# Mutating a minibinder against a Desulfotomaculum DUF4351 protein

The target is a DUF4351 domain-containing protein from Desulfotomaculum sp., and the sequence used here may represent one domain of it.

Target sequence: MLREASIVQDWIKEGMEEGMEKGMEKGEIKALQEAILDILEERFGMSKKNIGKKIKAIDDPVFLKSLHRKTVKVASLEEFAKLMEEAFQ

Starting minibinder, 79 residues: MSDVAKEFIEQLRKAGYSERYVKRVERALKDPEGNRAELAQIFSNVMDQAESPGKSGIPQDPEIAKRLYELAEELLKQL

In silico complex, binder last:
């Protein structure tokens, strides 16, 4: 009986931890998308209307982290656009 | 603000630059000596983008691009 209740408690705990992790990932994705858009506007005057749909369509946090770092370093909007298009191949 | 600076702001809007960026540029132009480094970066960025119209997404119109380049170059000389 205690052993069976412990197994159920483990399943409930795993479900709660998984839900919290997914919520954090969604928050991270949104924050990275907004940071990229803010940097593009600051550096290049890019309107969020022009590129916002494409950026918000990227939901891979690993790719977004890499793109965010490169957004600071790219020499031009053209260079950034080439890097971003890789997400859709 | 000078006539050159006023036209630069108008052309930035026509080219499709964000209003937040345009207002930042307009504020910086009110104190060119205090904002010299920021304005130099802005004018250089606009000139770079104007050399590749359509490729960068701003500006797309070659006539606007030519005018922006001329205005940015003149304003940069005044710094």
């Amino acid at each position: 009986m205690l052993r069976e209740a412990s197994i159920v408690q483990d399943w409930i705990k795993e479900g709660m931890e998984e839900g919290m992790e997914k919520g954090m990932e969604k928050g991270e994705i949104k924050a990275l998308q907004e940071a990229i858009l803010d940097i593009l506007e600051e550096r290049f005057g890019m309107s969020k209307k022009n590129i916002g749909k494409k950026i918000k369509a990227i939901d891979d946090p690993v790719f977004l982290k890499s793109l965010h770092r490169k957004t600071v370093k790219v020499a031009s909007l053209e260079e950034f656009a080439k890097l971003m298009e890789e997400a859709f191949q | 603000m000078s006539d050159v600076a006023k036209e630069f702001i108008e052309q930035l809007r026509k080219a499709g630059y964000s209003e937040r960026y345009v207002k930042r540029v307009e504020r910086a132009l009110k104190d060119p000596e205090g904002n010299r480094a920021e304005l130099a970066q802005i004018f250089s960025n606009v000139m770079d983008q104007a050399e590749s119209p359509g490729k960068s997404g701003i500006p797309q119109d070659p006539e606007i691009a030519k005018r922006l380049y001329e205005l940015a170059e003149e304003l940069l000389k005044q710094l």

The site on the target centres on a helix ending in Glu41, Glu42, Arg43 and Phe44, and the following loop of Gly45, Met46 and Ser47. Nearby lie Asn50 and a second patch formed by Ala75, Ser76, Leu77 and Ala81.

All structures and outcomes here come from computation, and none has been checked by experiment. Each mutant is built on and compared with the reference, the best design up to that point.

## 1. D48R

D48R, in the binder's third helix, is predicted to be advantageous. Asp48 has no stable contact with the target, whereas Arg48 rests against the target's Ser76. The longer side chain probably helps by reaching the second patch, and the reversed charge may also suit a site with exposed glutamates. This mutant becomes the reference.

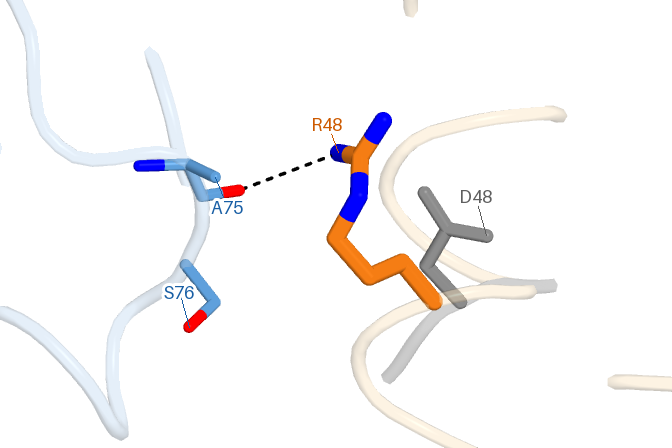
D48R beside the target's Ala75 and Ser76, with the old side chain gray, the new one orange and target residues blue. Throughout, dashed lines are the polar contacts of just the one model drawn; only those that persist from model to model count as bonds in the text.

## 2. A28L/F43L

The pair A28L/F43L, in the binder's second and third helices, is predicted to be advantageous. Neither position makes a lasting contact with the target before or after, so the contacts offer no explanation. The leucines might improve the binder's internal packing, but their separate effects are unknown. Both join D48R in the reference.

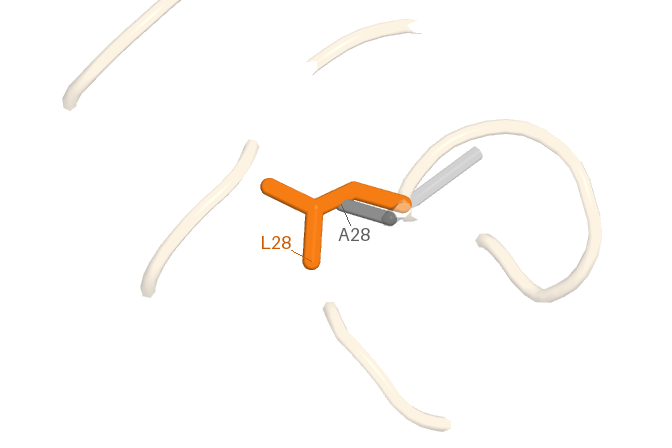
A28L, with no target residue near enough to be drawn.

## 3. R20P/Q49M

R20P/Q49M is predicted to be severely damaging. In the binder's second helix, Arg20 lies against the target's Glu41 and forms a salt bridge with it; Pro20 keeps only the packing. In the third helix, Gln49 hydrogen-bonds to the backbone of the target's Phe44 and leans on Leu77, while Met49 merely grazes both.

Methionine cannot replace the amide's hydrogen bond, and proline may alter the local backbone. Either mutation could be responsible, and neither is kept.

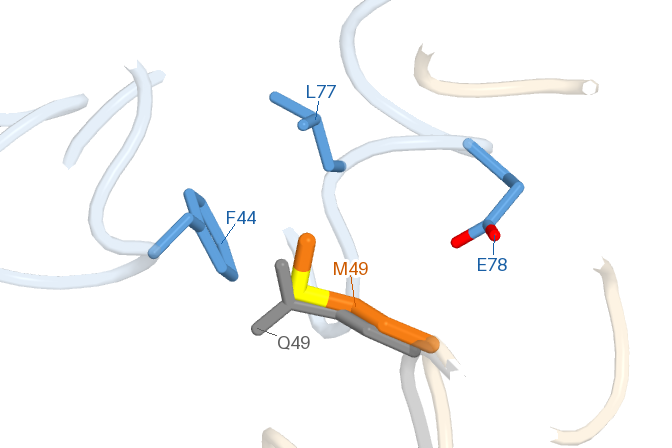
Q49M with the target's Phe44, Leu77 and Glu78.

## 4. Y17T/R48F

Combining Y17T with R48F is predicted to be highly damaging. In the reference, the binder's loop residue Tyr17 covers the target's Gly45, and Arg48 meets Ser76. The mutant cannot be placed reliably on the target, so its contacts are unknown.

Glycine leaves the backbone exposed for a flat ring to lie on, which a short threonine would struggle to imitate. Phenylalanine also lacks arginine's charge and flexibility, so the cause remains ambiguous. The reference stands.

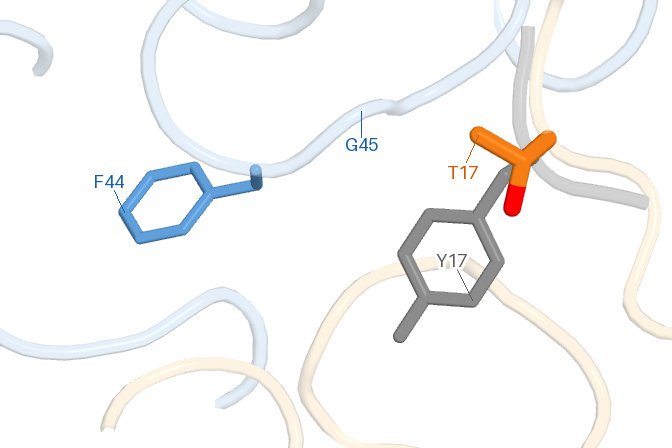
Y17T laid onto the reference pose, with the target's Phe44 and Gly45.

## 5. N45F

The prediction for N45F, in the binder's third helix, is strongly damaging. Asn45 lies against the target's Phe44 in the starting design and hydrogen-bonds to the backbone of Arg43 in the current reference. With Phe45, no dependable binding arrangement emerges. The hydrogen bond is no longer possible, and a large, rigid ring may not fit so close to the target's helix. The mutation is dropped.

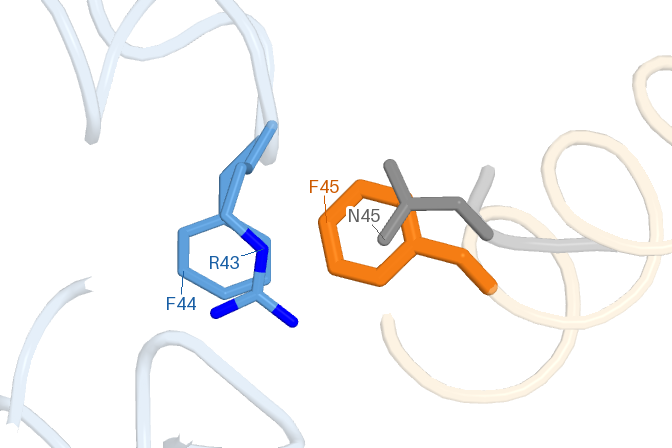
N45F next to the target's Arg43 and Phe44.

## 6. Y17R/I58H

Y17R/I58H changes two binder loops and is predicted to be very damaging. Tyr17 loses the ring that covers the target's Gly45. Ile58, which lightly brushes the target's Phe44, Gly45, Met46, Asn50 and Leu77, becomes a more polar histidine. The mutant's position on the target is too uncertain to read contacts from. Both replacements plausibly suit this largely nonpolar surface less well, but their effects cannot be separated. Neither is carried forward.

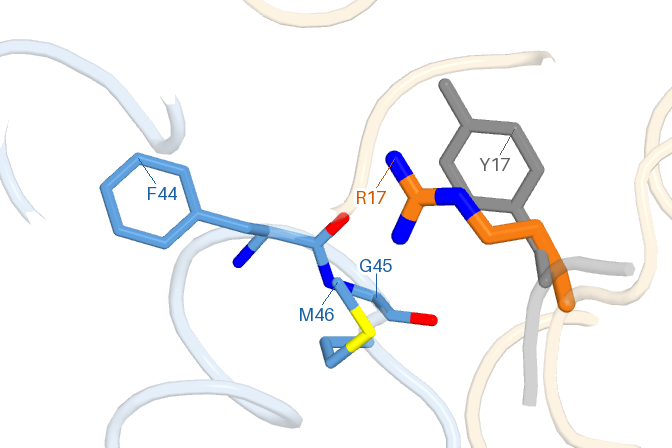
Y17R superimposed on the reference pose, with the target's Phe44, Gly45 and Met46.

## 7. S18T

S18T, in the binder loop before the second helix, is predicted to be severely damaging. Ser18 hydrogen-bonds to the target's Glu41, sits against Glu41 and Ser47, and makes a backbone-to-backbone hydrogen bond with Gly45. Thr18 preserves all of these, although the binder's Arg20 stops packing against Glu41.

That small difference hardly explains so large an effect. Threonine's extra methyl group may strain a closely fitted loop. Ser18 stays.

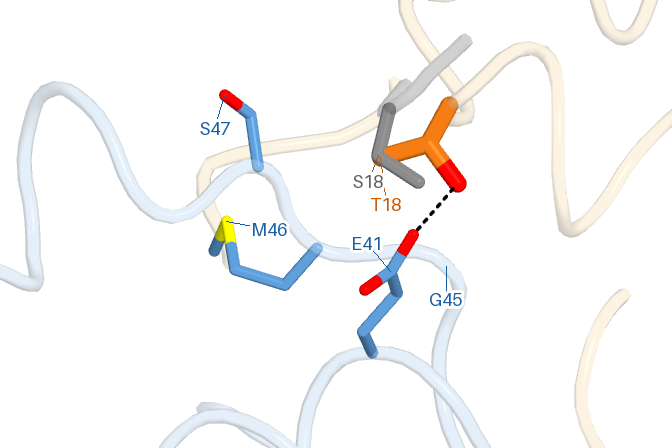
S18T among the target's Glu41, Gly45, Met46 and Ser47.

## 8. I58S

On its own, the loop mutation I58S is predicted to be heavily damaging. Ile58 makes light contact across the target's Phe44, Gly45, Met46, Asn50 and Leu77, whereas Ser58 only skims Met46. Elsewhere in the binder, Asn45 gains a hydrogen bond to the Phe44 backbone, but Ser18 loses its packing against Ser47 and Arg20 its packing against Glu41.

Hydrophobic bulk here appears to help seat the whole binder, even though each contact is faint. Ile58 is retained.

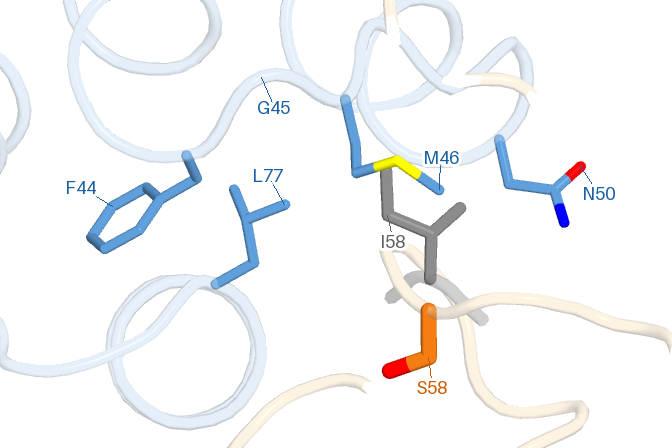
I58S facing the target's Phe44, Gly45, Met46, Asn50 and Leu77.

## 9. K55I/S56V

The neighbouring loop mutations K55I/S56V are predicted to be tolerated, with essentially no net change. Lys55 only just reaches the target's Glu78, while Ile55 settles against it. Ser56 grazes the target's Met46, Leu77, Glu78 and Ala81, while Val56 nestles among Met46, Ile51, Leu77 and Ala81.

Valine suits that nonpolar patch, but replacing a positive charge beside a glutamate with a hydrocarbon may offset any benefit. The reference is unchanged.

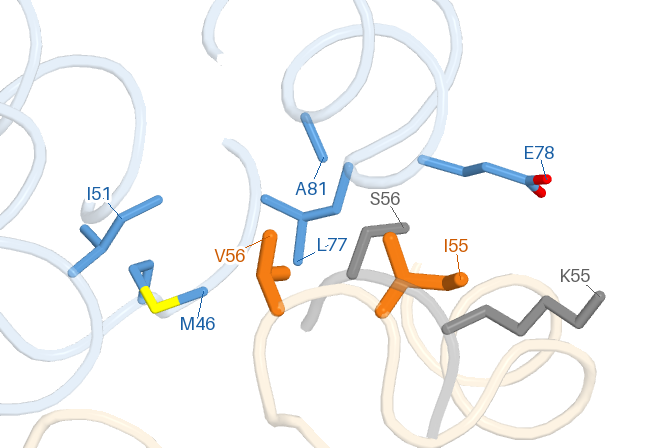
K55I/S56V with the target's Met46, Ile51, Leu77, Glu78 and Ala81.

## 10. N45L

N45L is predicted to be tolerated, leaving the design about level with the reference. From the third helix, Leu45 rests on the target's Phe44 in place of Asn45's hydrogen bond to the Arg43 backbone. The binder's Tyr21 meanwhile loses its packing against Phe44.

The hydrogen bond therefore seems replaceable. Leucine is closer to asparagine in size and shape than phenylalanine is, which points to poor fit as the problem in mutant 5. The reference keeps Asn45.

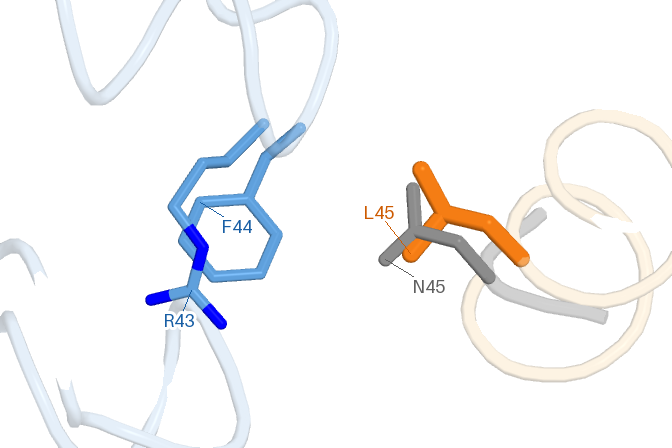
N45L alongside the target's Arg43 and Phe44.

## 11. R24H/Q49N

Together, R24H and Q49N are predicted to be damaging. Arg24, in the binder's second helix, forms a salt bridge with the target's Glu42 and a hydrogen bond to its backbone; His24 holds no steady contact. Asn49 only brushes the target's Phe44 and Leu77, losing Gln49's hydrogen bond and close packing. A new hydrogen bond from the backbone of the binder's Gly57 to the target's Asn50 does not make up the difference.

Both replacements are shorter and probably lack the necessary reach, though their shares of the loss are unknown. Both are discarded.

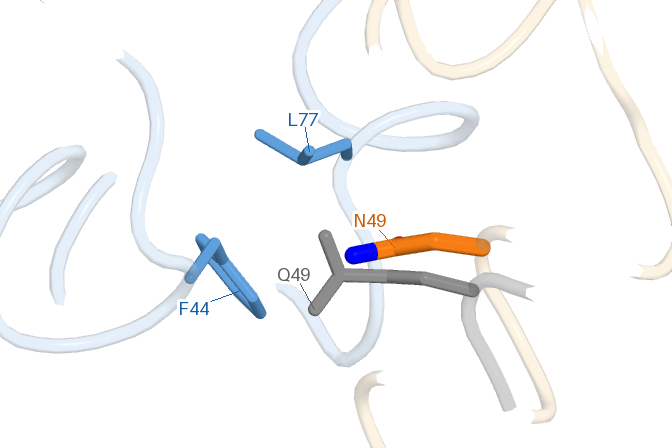
Q49N near the target's Phe44 and Leu77.

## 12. Y21I/S56P

For Y21I/S56P, the predicted effect is severely damaging. Tyr21, in the binder's second helix, lies across the target's Phe44 and Gly45, while Ser56 lightly contacts the patch around Met46 and Leu77. The mutant yields no trustworthy placement. Isoleucine lacks the broad aromatic face of tyrosine, and proline restricts the loop leading to Ile58. Either could unseat the binder, and the reference remains as it is.

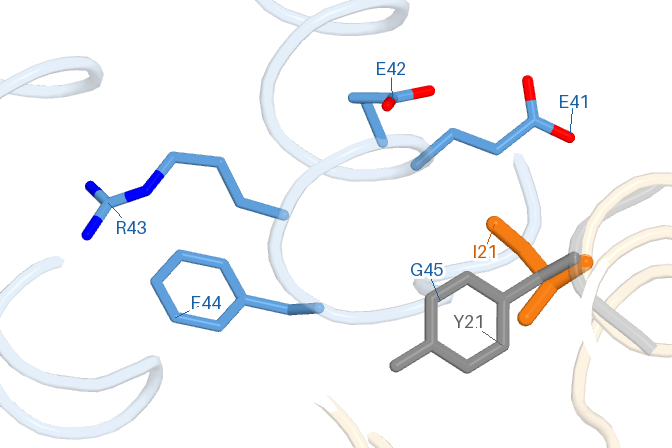
Y21I laid onto the reference pose, with the target's Glu41, Glu42, Arg43, Phe44 and Gly45.

## 13. Q11E

Q11E, in the binder's first helix, is predicted to be tolerated and makes no appreciable difference. Neither Gln11 nor Glu11 engages the target consistently. A similarly sized side chain away from the interface seems able to carry a negative charge at little cost. The mutation is not adopted.

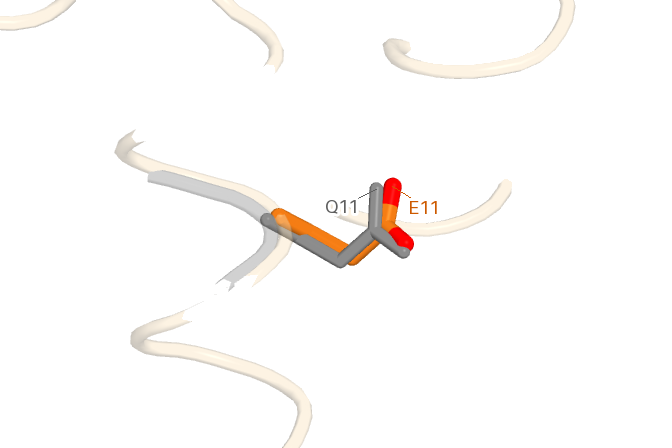
Q11E, with no target residue within drawing distance.

## 14. Y17I

As a single mutation, Y17I is predicted to be highly damaging. The binder's loop loses the tyrosine that covers the target's Gly45, and the complex can no longer be modelled with confidence.

This isolates position 17, which mutants 4 and 6 changed alongside other residues. Hydrophobicity alone appears insufficient, and all three results fit a need for a flat ring against the glycine backbone. Tyr17 remains.

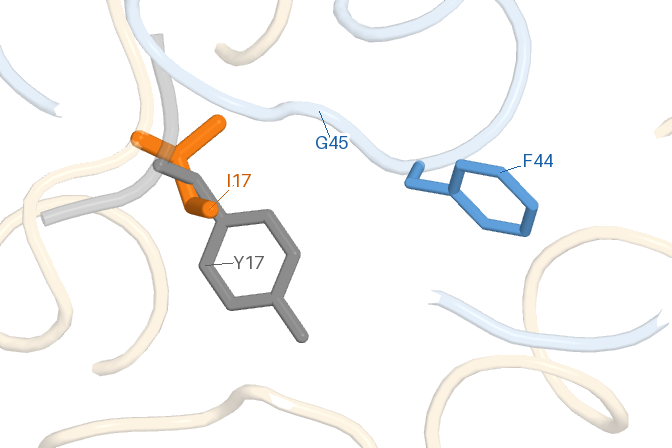
Y17I superimposed on the reference pose, beside the target's Phe44 and Gly45.

## 15. R24M

R24M, in the second helix, is predicted to be damaging. Arg24's salt bridge and backbone hydrogen bond to the target's Glu42 disappear, and Met24 finds no lasting contact. Methionine is long and flexible but uncharged. Taken with the histidine in mutant 11, this suggests that the position needs charge and hydrogen-bond donors as well as reach. Arg24 is kept.

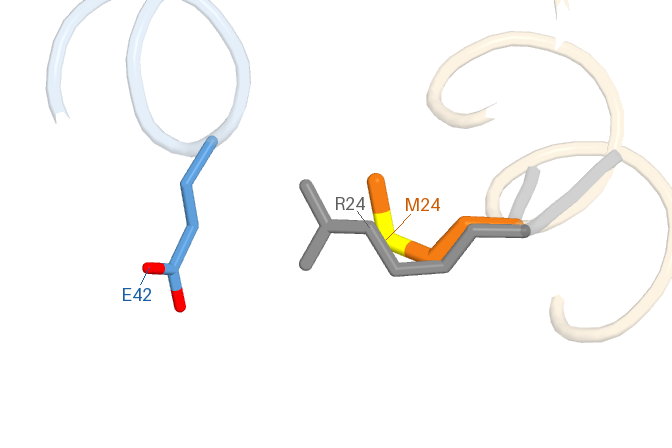
R24M opposite the target's Glu42.

## 16. R20K/P59I

R20K/P59I is predicted to be advantageous. In the second helix, Lys20 still lies against the target's Glu41 but lacks Arg20's salt bridge. Loop position 59 has no stable target contact as either proline or isoleucine, yet the adjacent Ile58 now presses against the target's Gly45.

Removing proline may let the loop settle closer, although neither mutation can be credited alone. The Glu41 salt bridge appears dispensable here, so its loss probably does not account for mutant 3 by itself. Both mutations enter the reference.

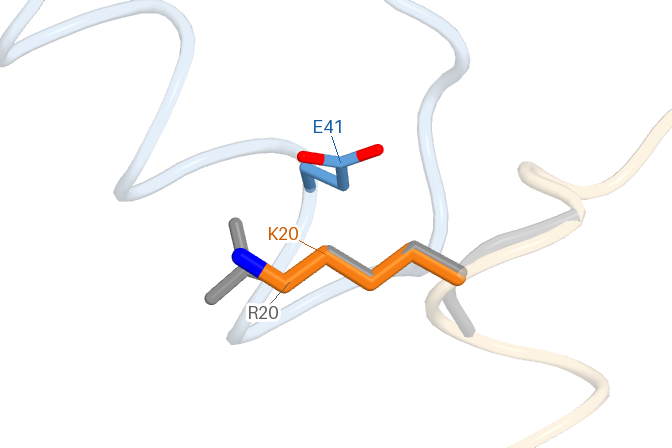
R20K beside the target's Glu41.

## The resulting design

The best design is mutant 16, which carries R20K/A28L/F43L/D48R/P59I. It is predicted to be far better than the starting minibinder, and its interface is modelled with confidence.

Final sequence: MSDVAKEFIEQLRKAGYSEKYVKRVERLLKDPEGNRAELAQILSNVMRQAESPGKSGIIQDPEIAKRLYELAEELLKQL

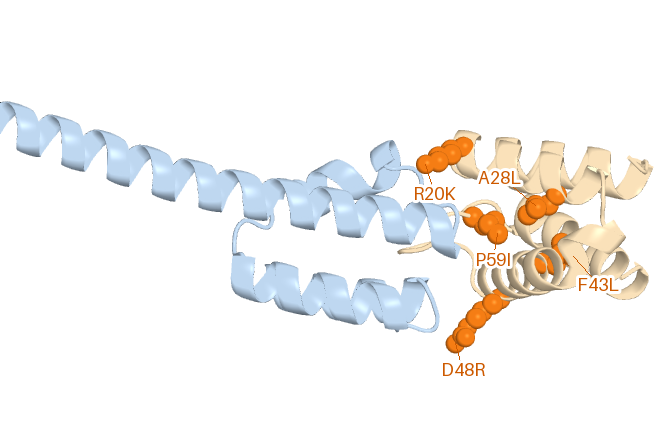
The whole final complex, with the target pale blue, the binder pale orange and the side chains that differ from the start as orange spheres.

## What the target wants from a binder

The predictions favor a binder that closely covers the target's Phe44 and Gly45 and the loop beyond. Binder Tyr17 supplies a flat ring over Gly45, and Tyr21 spans both residues, though it is never mutated alone. A small Ser18 hydrogen-bonds to Glu41 and pairs its backbone with Gly45. Hydrophobic Ile58 meets Gly45, Met46 and Leu77.

Around this centre, the predictions favor long polar side chains on the binder: Arg24 for the charge and backbone of Glu42, Arg48 for Ala75 and Ser76, and probably Gln49 for the Phe44 backbone and Leu77. Position 20 can rest against Glu41 as arginine or lysine, and position 45 accepts asparagine or leucine. Leu28, Leu43 and Ile59 arrive in favorable pairs without steady target contacts of their own.

The predictions argue against removing the ring at binder position 17, branching at 18, losing the charge at 24, placing a bulky ring at 45 or shrinking 58 to a small polar residue. Prolines at 20 and 56 are suspect, though each appears only with a second mutation. Extra hydrophobic contact from positions 55 and 56 together brings no predicted gain.